A tryptophan in a loop is the landmark of this site on the target, a putative PIN family toxin from a toxin-antitoxin system of unclassified Candidatus Altiarchaeales. The binder is a nanobody. All structures and binding outcomes here come from computation, not experiment.

Target sequence: MKIVVLDTNILISATFWDGNESKLIEKVEEENVVMVTSPEILDEFRRTLAKDRFPLTSEEIDDTVSRMSLLAMIIHPQTKVNVVKDDLEDNKFLECALDAGADFIVSGDRHLLDLKIFKGIKIVKCKKFLEIFGN

Starting nanobody: EVQLVESGGGTVQPGGSLRLSCEVSGTNLGSSLVGWDRQAPGKQRELVATINTRGFSGYADSVKGRFAISRDKDKNTVYLEMNNLKPEDTAVYYCDVFWFDEDNGQLEGSWGQGTQVTVSS

In silico complex, binder last:
């Protein structure tokens, strides 16, 4: 069973759109894919949900974050990395994936995608992940 | 090209009701986050209501219980039912659409030209 880390925009997309990202979350719900995350990633997800374009109450934000947290295995990364120089916030996904022994990071972020592979961890767009996994 | 055309605005007295409509072309409402913003004179644009295909609907605190958003996927049209209107609801109302661009990994958005709602005593 494949272990994946999702970047924040993938989590946002899965929350609000019916597309590839929500299909990936369906595979996590069906226990066909293992999602791992960290408090740092969940905190960024919460902050993004709080932006004005998503007029959610605090209760709705809490419920949304809790739903994603219950789907994931939460780890507390111990390893620090400084690989993505142009966006230091992106290193938390690498730290989570490394400490979790993840097979993939799923992202649309160019800084992460340009790495292609990090310490055996493949970095792919959501559509590519589904093609590899769901055939 | 995504295009949005708002209609249904007008002048009403306090306590009145209006129904705004937004016809969308160039994208599928089922694959979009759609909603309504408004901008009152001298104020910043604010998000009023939103809805997506997953059943999330949200409202600004100032309109909860009075406004209702809905959509008709067959007509590719978004509605805002506005009840118990107050002078502070006076604004230009804009329909918006946001979609996730799978190729760019980014949220994209478009806005209409707006329709005026005036609540005057």
């Amino acid at each position: 069973m494949k272990i994946v880390v999702l970047d924040t925009n993938i989590l946002i997309s899965a929350t609000f759109w019916d597309g590839n990202e929500s299909k990936l979350i369906e595979k996590v719900e069906e226990e066909n894919v293992v999602m791992v995350t960290s408090p740092e990633i969940l905190d960024e997800f919460r902050r993004t949900l709080a932006k004005d374009r998503f007029p959610l109450t605090s209760e709705e934000i809490d419920d949304t974050v809790s739903r994603m947290s219950l789907l994931a295995m939460i780890i507390h990364p111990q390893t620090k990395v400084n690989v993505v120089k142009d966006d230091l916030e992106d290193n938390k996904f690498l730290e989570c994936a490394l400490d979790a022994g993840a097979d993939f990071i799923v992202s649309g972020d160019r800084h992460l995608l340009d790495l292609k592979i990090f310490k055996g961890i493949k970095i792919v767009k959501c559509k590519k992940f589904l093609e590899i996994f769901g055939n | 090209e995504v295009q949005l055309v708002e209609s249904g605005g007008g002048t009403v007295q306090p306590g009145g009701s209006l129904r705004l409509s937004c016809e969308v072309s160039g994208t599928n409402l089922g694959s979009s986050l759609v909603g309504w913003d408004r901008q009152a004179p001298g104020k910043q644009r604010e998000l009023v209501a939103t809805i997506n295909t997953r059943g999330f609907s949200g409202y600004a605190d100032s309109v909860k219980g009075r406004f209702a958003i809905s959509r008709d996927k067959d007509k590719n049209t978004v509605y805002l039912e506005m009840n118990n209107l107050k002078p502070e609801d006076t604004a230009v109302y804009y329909c918006d659409v946001f979609w996730f661009d799978e190729d760019n990994g980014q949220l994209e958005g478009s806005w209409g030209q707006g329709t005026q709602v005036t609540v005057s005593s």

Numbering is sequential along each chain, with no antibody scheme. Every substitution is made in the binder, starting from the best design so far, the incumbent, which stays until a mutant beats it.

## Mutant 1

Asn52Asp/Asn104Ser changes a CDR2 asparagine hydrogen-bonded to the backbone of target Phe16 and a CDR3 asparagine grazing target Gly108. The result is a predicted gain, and both substitutions carry forward. Binder Asp52 rests against target Phe16 and Pro55, while Ser104 stays peripheral. Neither substitution is tested alone.

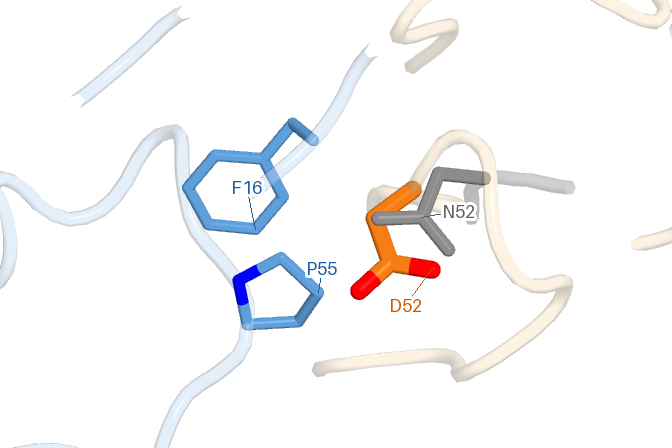
Asn52Asp beside target Phe16 and Pro55, with the old side chain gray, the new orange and the target's residues blue. Throughout, dashed lines are the polar contacts of just the one model drawn; only those that persist from model to model count as bonds in the text.

## Mutant 2

Leu33Asp/Thr53Val replaces a CDR1 leucine lying against target Trp17 and Phe54, and a CDR2 threonine that touches target Phe16 and Trp17 and hydrogen-bonds to the Phe16 backbone. The modelled interaction gets much weaker, and no reliable pose emerges. Burying a carboxylate against aromatic rings is probably costly, and valine lacks threonine's hydroxyl.

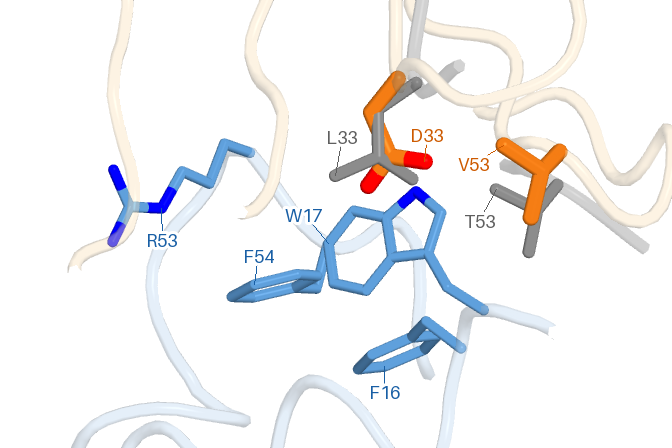
Leu33Asp/Thr53Val with target Phe16, Trp17, Arg53 and Phe54.

## Mutant 3

Thr53Val/Trp99Pro alters the same threonine and a CDR3 tryptophan that skims target Trp17. A large predicted loss follows, with placement uncertain. The missing hydroxyl is again a suspect, though proline could also distort CDR3.

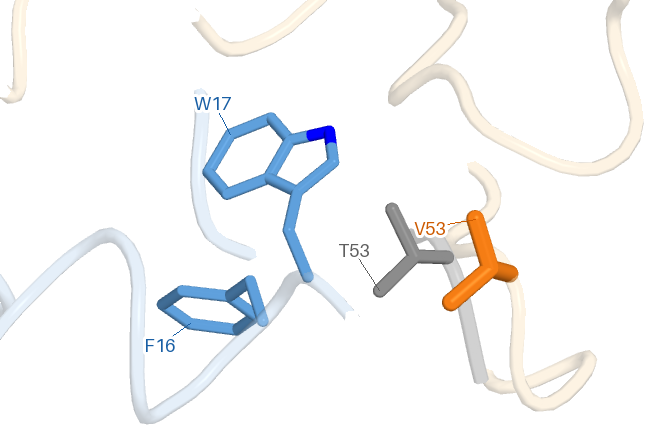
Thr53Val, overlaid on the incumbent's pose, near target Phe16 and Trp17.

## Mutant 4

Val34Pro/Ser57Thr changes a CDR1 valine without a consistent target contact and a CDR2 serine that just reaches target Pro55. The pair is expected to reduce affinity. No dependable pose explains why, but proline may disturb the backbone supporting CDR1.

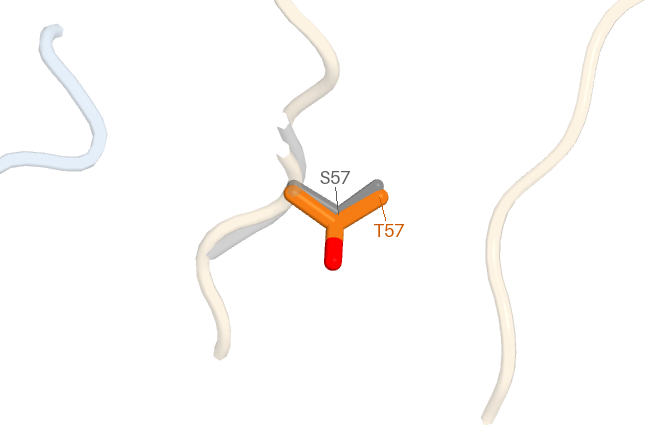
Ser57Thr on the incumbent's pose, with no target residue near enough to draw.

## Mutant 5

In Ser32Leu/Glu102Asn, the original CDR1 serine brushes target Trp17, while the CDR3 glutamate hydrogen-bonds to the backbone and side chain of target Asn20, close to the like charge of Glu21. The modelled interaction weakens. The pose shifts, Leu32 remains marginal, and Asn102 only grazes target Glu21. The lost hydrogen bonds may outweigh any relief from repulsion.

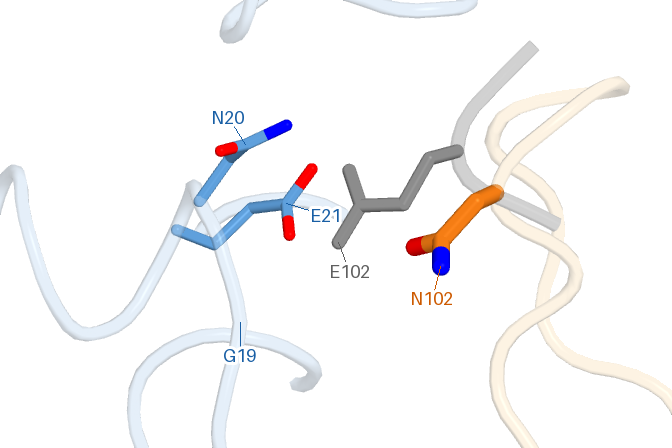
Glu102Asn with target Gly19, Asn20 and Glu21.

## Mutant 6

Ser31Ala/Gly105Lys replaces a CDR1 serine whose backbone hydrogen-bonds to target Trp17, and a CDR3 glycine lightly touching target Asn9 and Gly108. Predicted affinity falls sharply, and the binder cannot be placed reliably. Alanine could still make a backbone bond, so lysine's bulk or backbone preferences may be the greater problem.

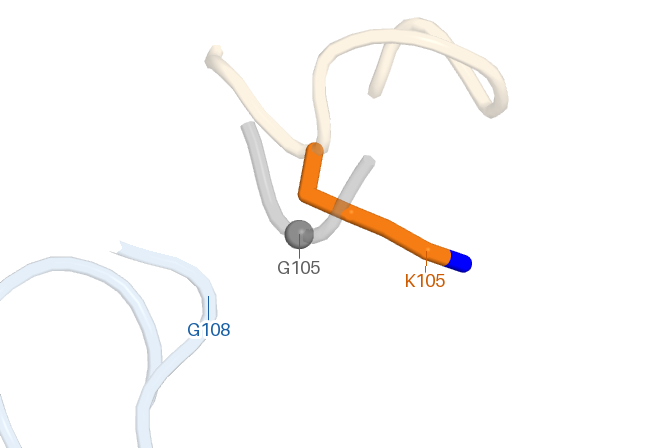
Gly105Lys beside target Gly108.

## Mutant 7

Glu102Lys/Leu107Ile reverses the charge of the residue bonded to target Asn20 and reshapes a CDR3 leucine resting on target Trp17. This brings a large predicted loss and an unresolved pose. Although lysine might attract target Glu21, its charged group cannot accept hydrogen bonds as glutamate does. Isoleucine's branching may also fit poorly.

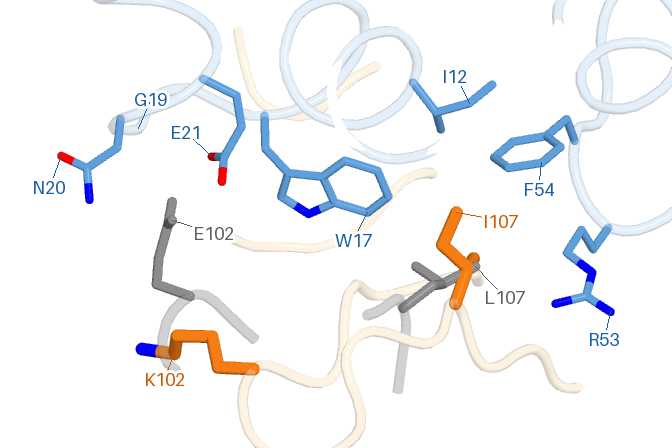
Glu102Lys/Leu107Ile with target residues including Trp17, Asn20 and Glu21.

## Mutant 8

Ser31Asp/Leu33Ile changes the CDR1 serine bonded to target Trp17 and the leucine against target Trp17 and Phe54. The pair is expected to enhance affinity greatly, and this mutant becomes the incumbent.

Both new residues keep those contacts. In CDR3, Gln106 now meets target Gly108, and Leu107 extends to target Asn9 and Ile12. A subtly different fit around the tryptophan may seat CDR3 better, though the credit cannot be divided between the substitutions.

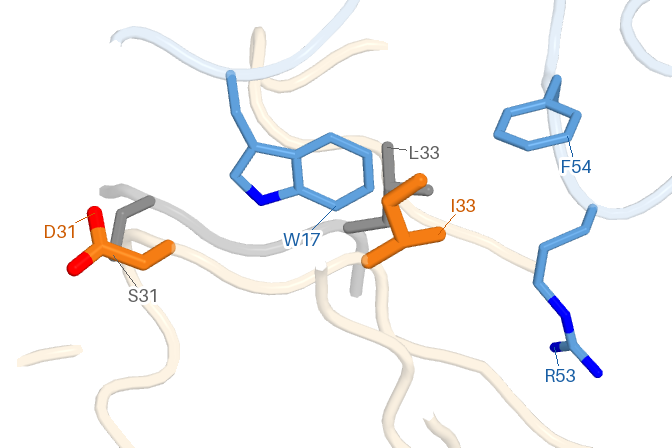
Ser31Asp/Leu33Ile with target Trp17, Arg53 and Phe54.

## Mutant 9

Asp52Phe/Leu107Asp replaces the aspartate on target Pro55 and the leucine spanning target Asn9, Ile12 and Trp17. The modelled interaction becomes far weaker, without a trustworthy pose. A charge probably suits the leucine's largely nonpolar surroundings badly, and phenylalanine may crowd CDR2.

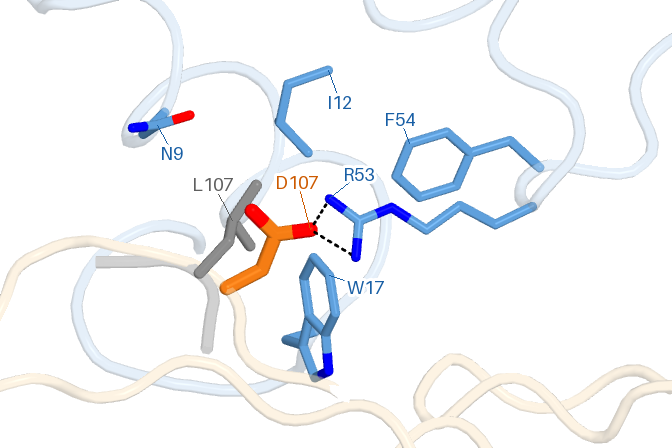
Leu107Asp with target residues including Asn9, Ile12 and Trp17.

## Mutant 10

Asp52Tyr/Phe98Ile changes that same aspartate and a CDR3 phenylalanine lying against target Arg53 and Phe54. The predicted loss is large. Tyr52 touches target Phe16, Phe54 and Pro55, and binder Arg54 gains a salt bridge to target Asp18. However, Ile98 loses target Phe54, and binder Thr50 and Glu102 lose hydrogen bonds to the target backbone. The added contacts seem to come at the expense of the existing fit.

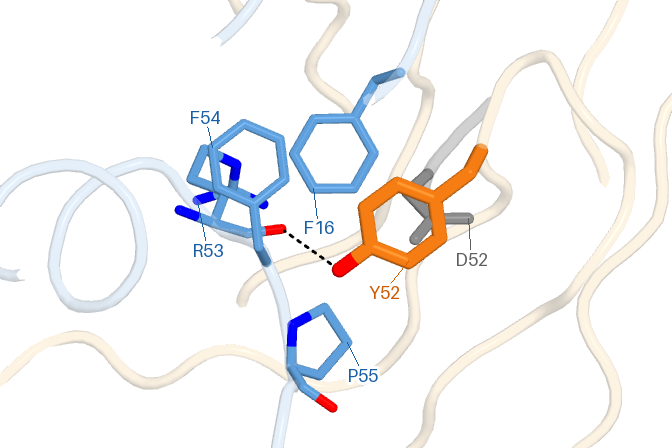
Asp52Tyr with target Phe16, Arg53, Phe54 and Pro55.

## Mutant 11

Thr50Leu/Gly58Trp enlarges two CDR2 residues. The threonine touches target Arg53 and Pro55 and hydrogen-bonds to the Arg53 backbone, while the glycine scarcely reaches Pro55. Affinity is expected to drop. Both new side chains contact target Pro55, but leucine cannot make the hydrogen bond, and binder Leu47, Asp52 and Gln106 lose contacts. Bulk appears a poor substitute for a well-placed hydroxyl.

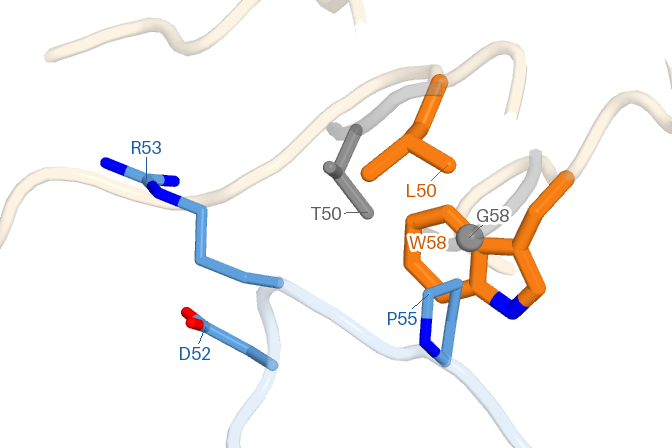
Thr50Leu/Gly58Trp with target Asp52, Arg53 and Pro55.

## Mutant 12

Phe56Tyr/Phe100Met changes a CDR2 ring at the edge of target Pro55 and a CDR3 ring nestled among target Asn9, Ser13, Trp17 and Glu21. The modelled interaction weakens greatly. Tyr56 stays peripheral, Met100 keeps only target Ser13 and Trp17, and binder Glu102 lets go of target Asn20. The ring at 100 may both fill its site and position the loop.

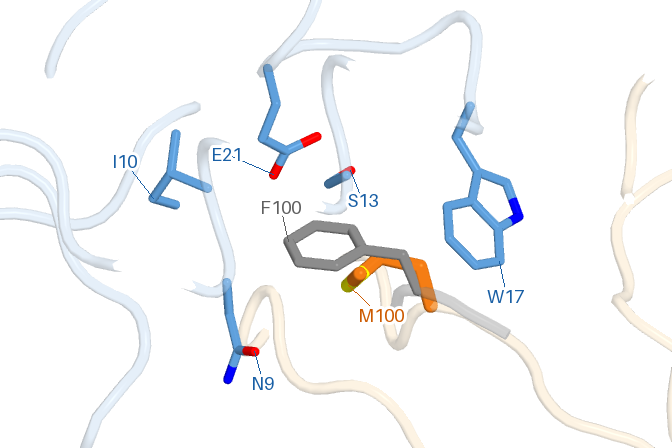
Phe100Met with target Asn9, Ile10, Ser13, Trp17 and Glu21.

## Mutant 13

Phe98Asn/Phe100Leu removes that CDR3 ring along with the one on target Arg53 and Phe54. The outcome is a large predicted loss. Asn98 hydrogen-bonds to target Arg53 but leaves Phe54, Leu100 reaches only target Ser13 and Trp17, and binder Glu102 again releases target Asn20. New polar contacts, including a salt bridge from binder Asp103 to target Lys125, apparently cannot compensate.

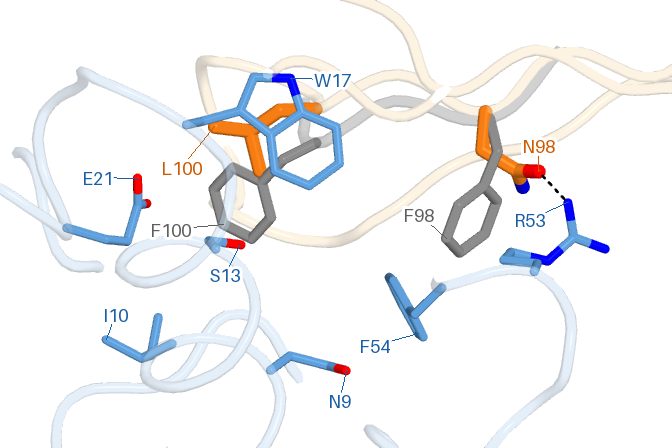
Phe98Asn/Phe100Leu with target residues including Ser13, Trp17, Arg53 and Phe54.

## Mutant 14

Gly58Arg/Phe100Tyr replaces the glycine near target Pro55 and adds a hydroxyl to the ring among target Asn9, Ser13, Trp17 and Glu21. It is expected to reduce affinity sharply. Arg58 rests on target Pro55, and Tyr100 keeps the ring's contacts while hydrogen-bonding to target Glu21. Yet binder Glu102 loses its bonds to target Asn20. All three replacements of Phe100 share this loss, suggesting that the two binder positions are coupled.

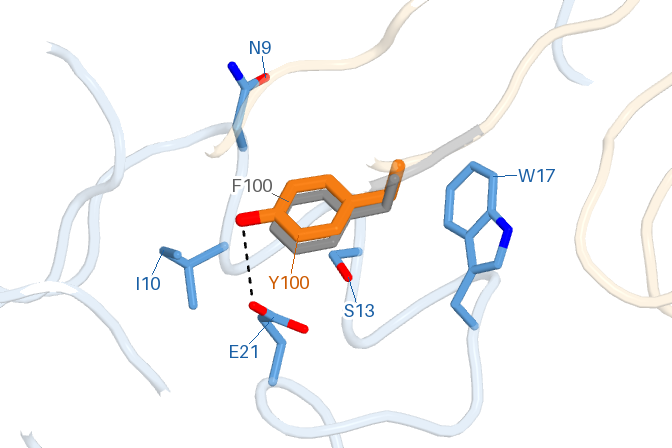
Phe100Tyr with target Asn9, Ile10, Ser13, Trp17 and Glu21.

## Mutant 15

Ile33Ala/Leu107Asn changes two side chains on target Trp17, the first also touching target Phe54 and the second Asn9 and Ile12. Predicted binding is much weaker, and the pose is uncertain. Shrinking one and making the other polar probably strips nonpolar cover from the tryptophan.

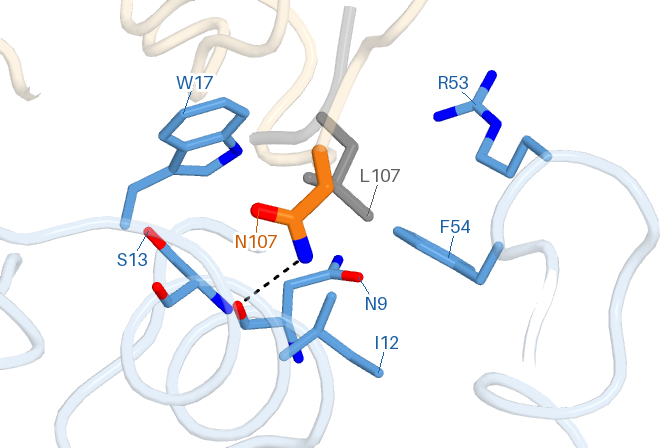
Leu107Asn with target residues including Asn9, Ile12 and Trp17.

## Mutant 16

Leu29Val/Phe98Leu alters a CDR1 leucine with no persistent target contact and the ring on target Arg53 and Phe54. The modelled interaction gets stronger, and both substitutions are kept. Val29 makes no lasting contact, Leu98 retains both partners, and binder Asp96 now meets target Arg53. Leucine may fit because it preserves the contact with target Phe54 that isoleucine and asparagine lose, although each comes with a second substitution.

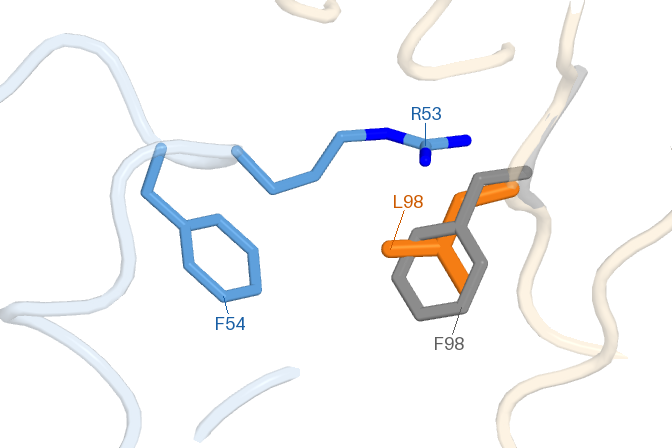
Phe98Leu with target Arg53 and Phe54.

## The resulting design

The best design overall carries Leu29Val/Ser31Asp/Leu33Ile/Asn52Asp/Phe98Leu/Asn104Ser, a large predicted gain over the start.

Final sequence: EVQLVESGGGTVQPGGSLRLSCEVSGTNVGDSIVGWDRQAPGKQRELVATIDTRGFSGYADSVKGRFAISRDKDKNTVYLEMNNLKPEDTAVYYCDVLWFDEDSGQLEGSWGQGTQVTVSS

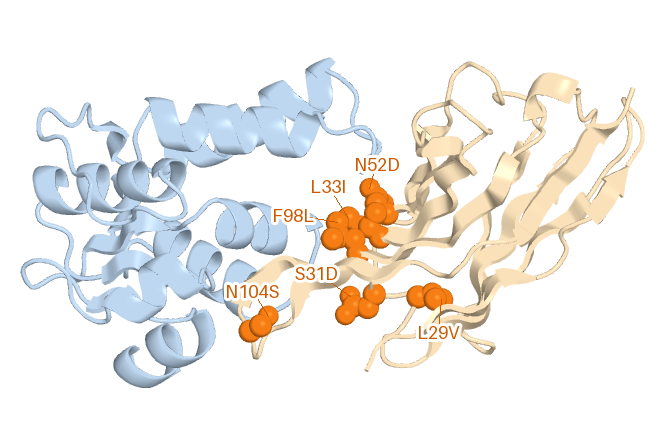
The final complex, with the target pale blue, the binder pale orange and side chains that differ from the start as orange spheres.

## What this target wants

The predictions favor closely fitted nonpolar side chains around target Trp17 and Phe54: isoleucine at binder position 33, leucine at 98 and 107, and phenylalanine at 100. Aspartate is favored at 31, where the backbone bonds to target Trp17, and at 52, beside target Pro55.

Around this core, they favor keeping specific polar contacts. Binder Thr50 and Thr53 bond to the target backbone, Glu102 holds target Asn20 despite a nearby like charge, and Asp96 forms a salt bridge with target Arg53.

With the caution that every substitution is tested in a pair, the predictions argue against small or polar residues at 33 and 107, bulky ones at 50, 52, 58 and 105, proline at 34 and 99, and any new contact that costs these hydrogen bonds.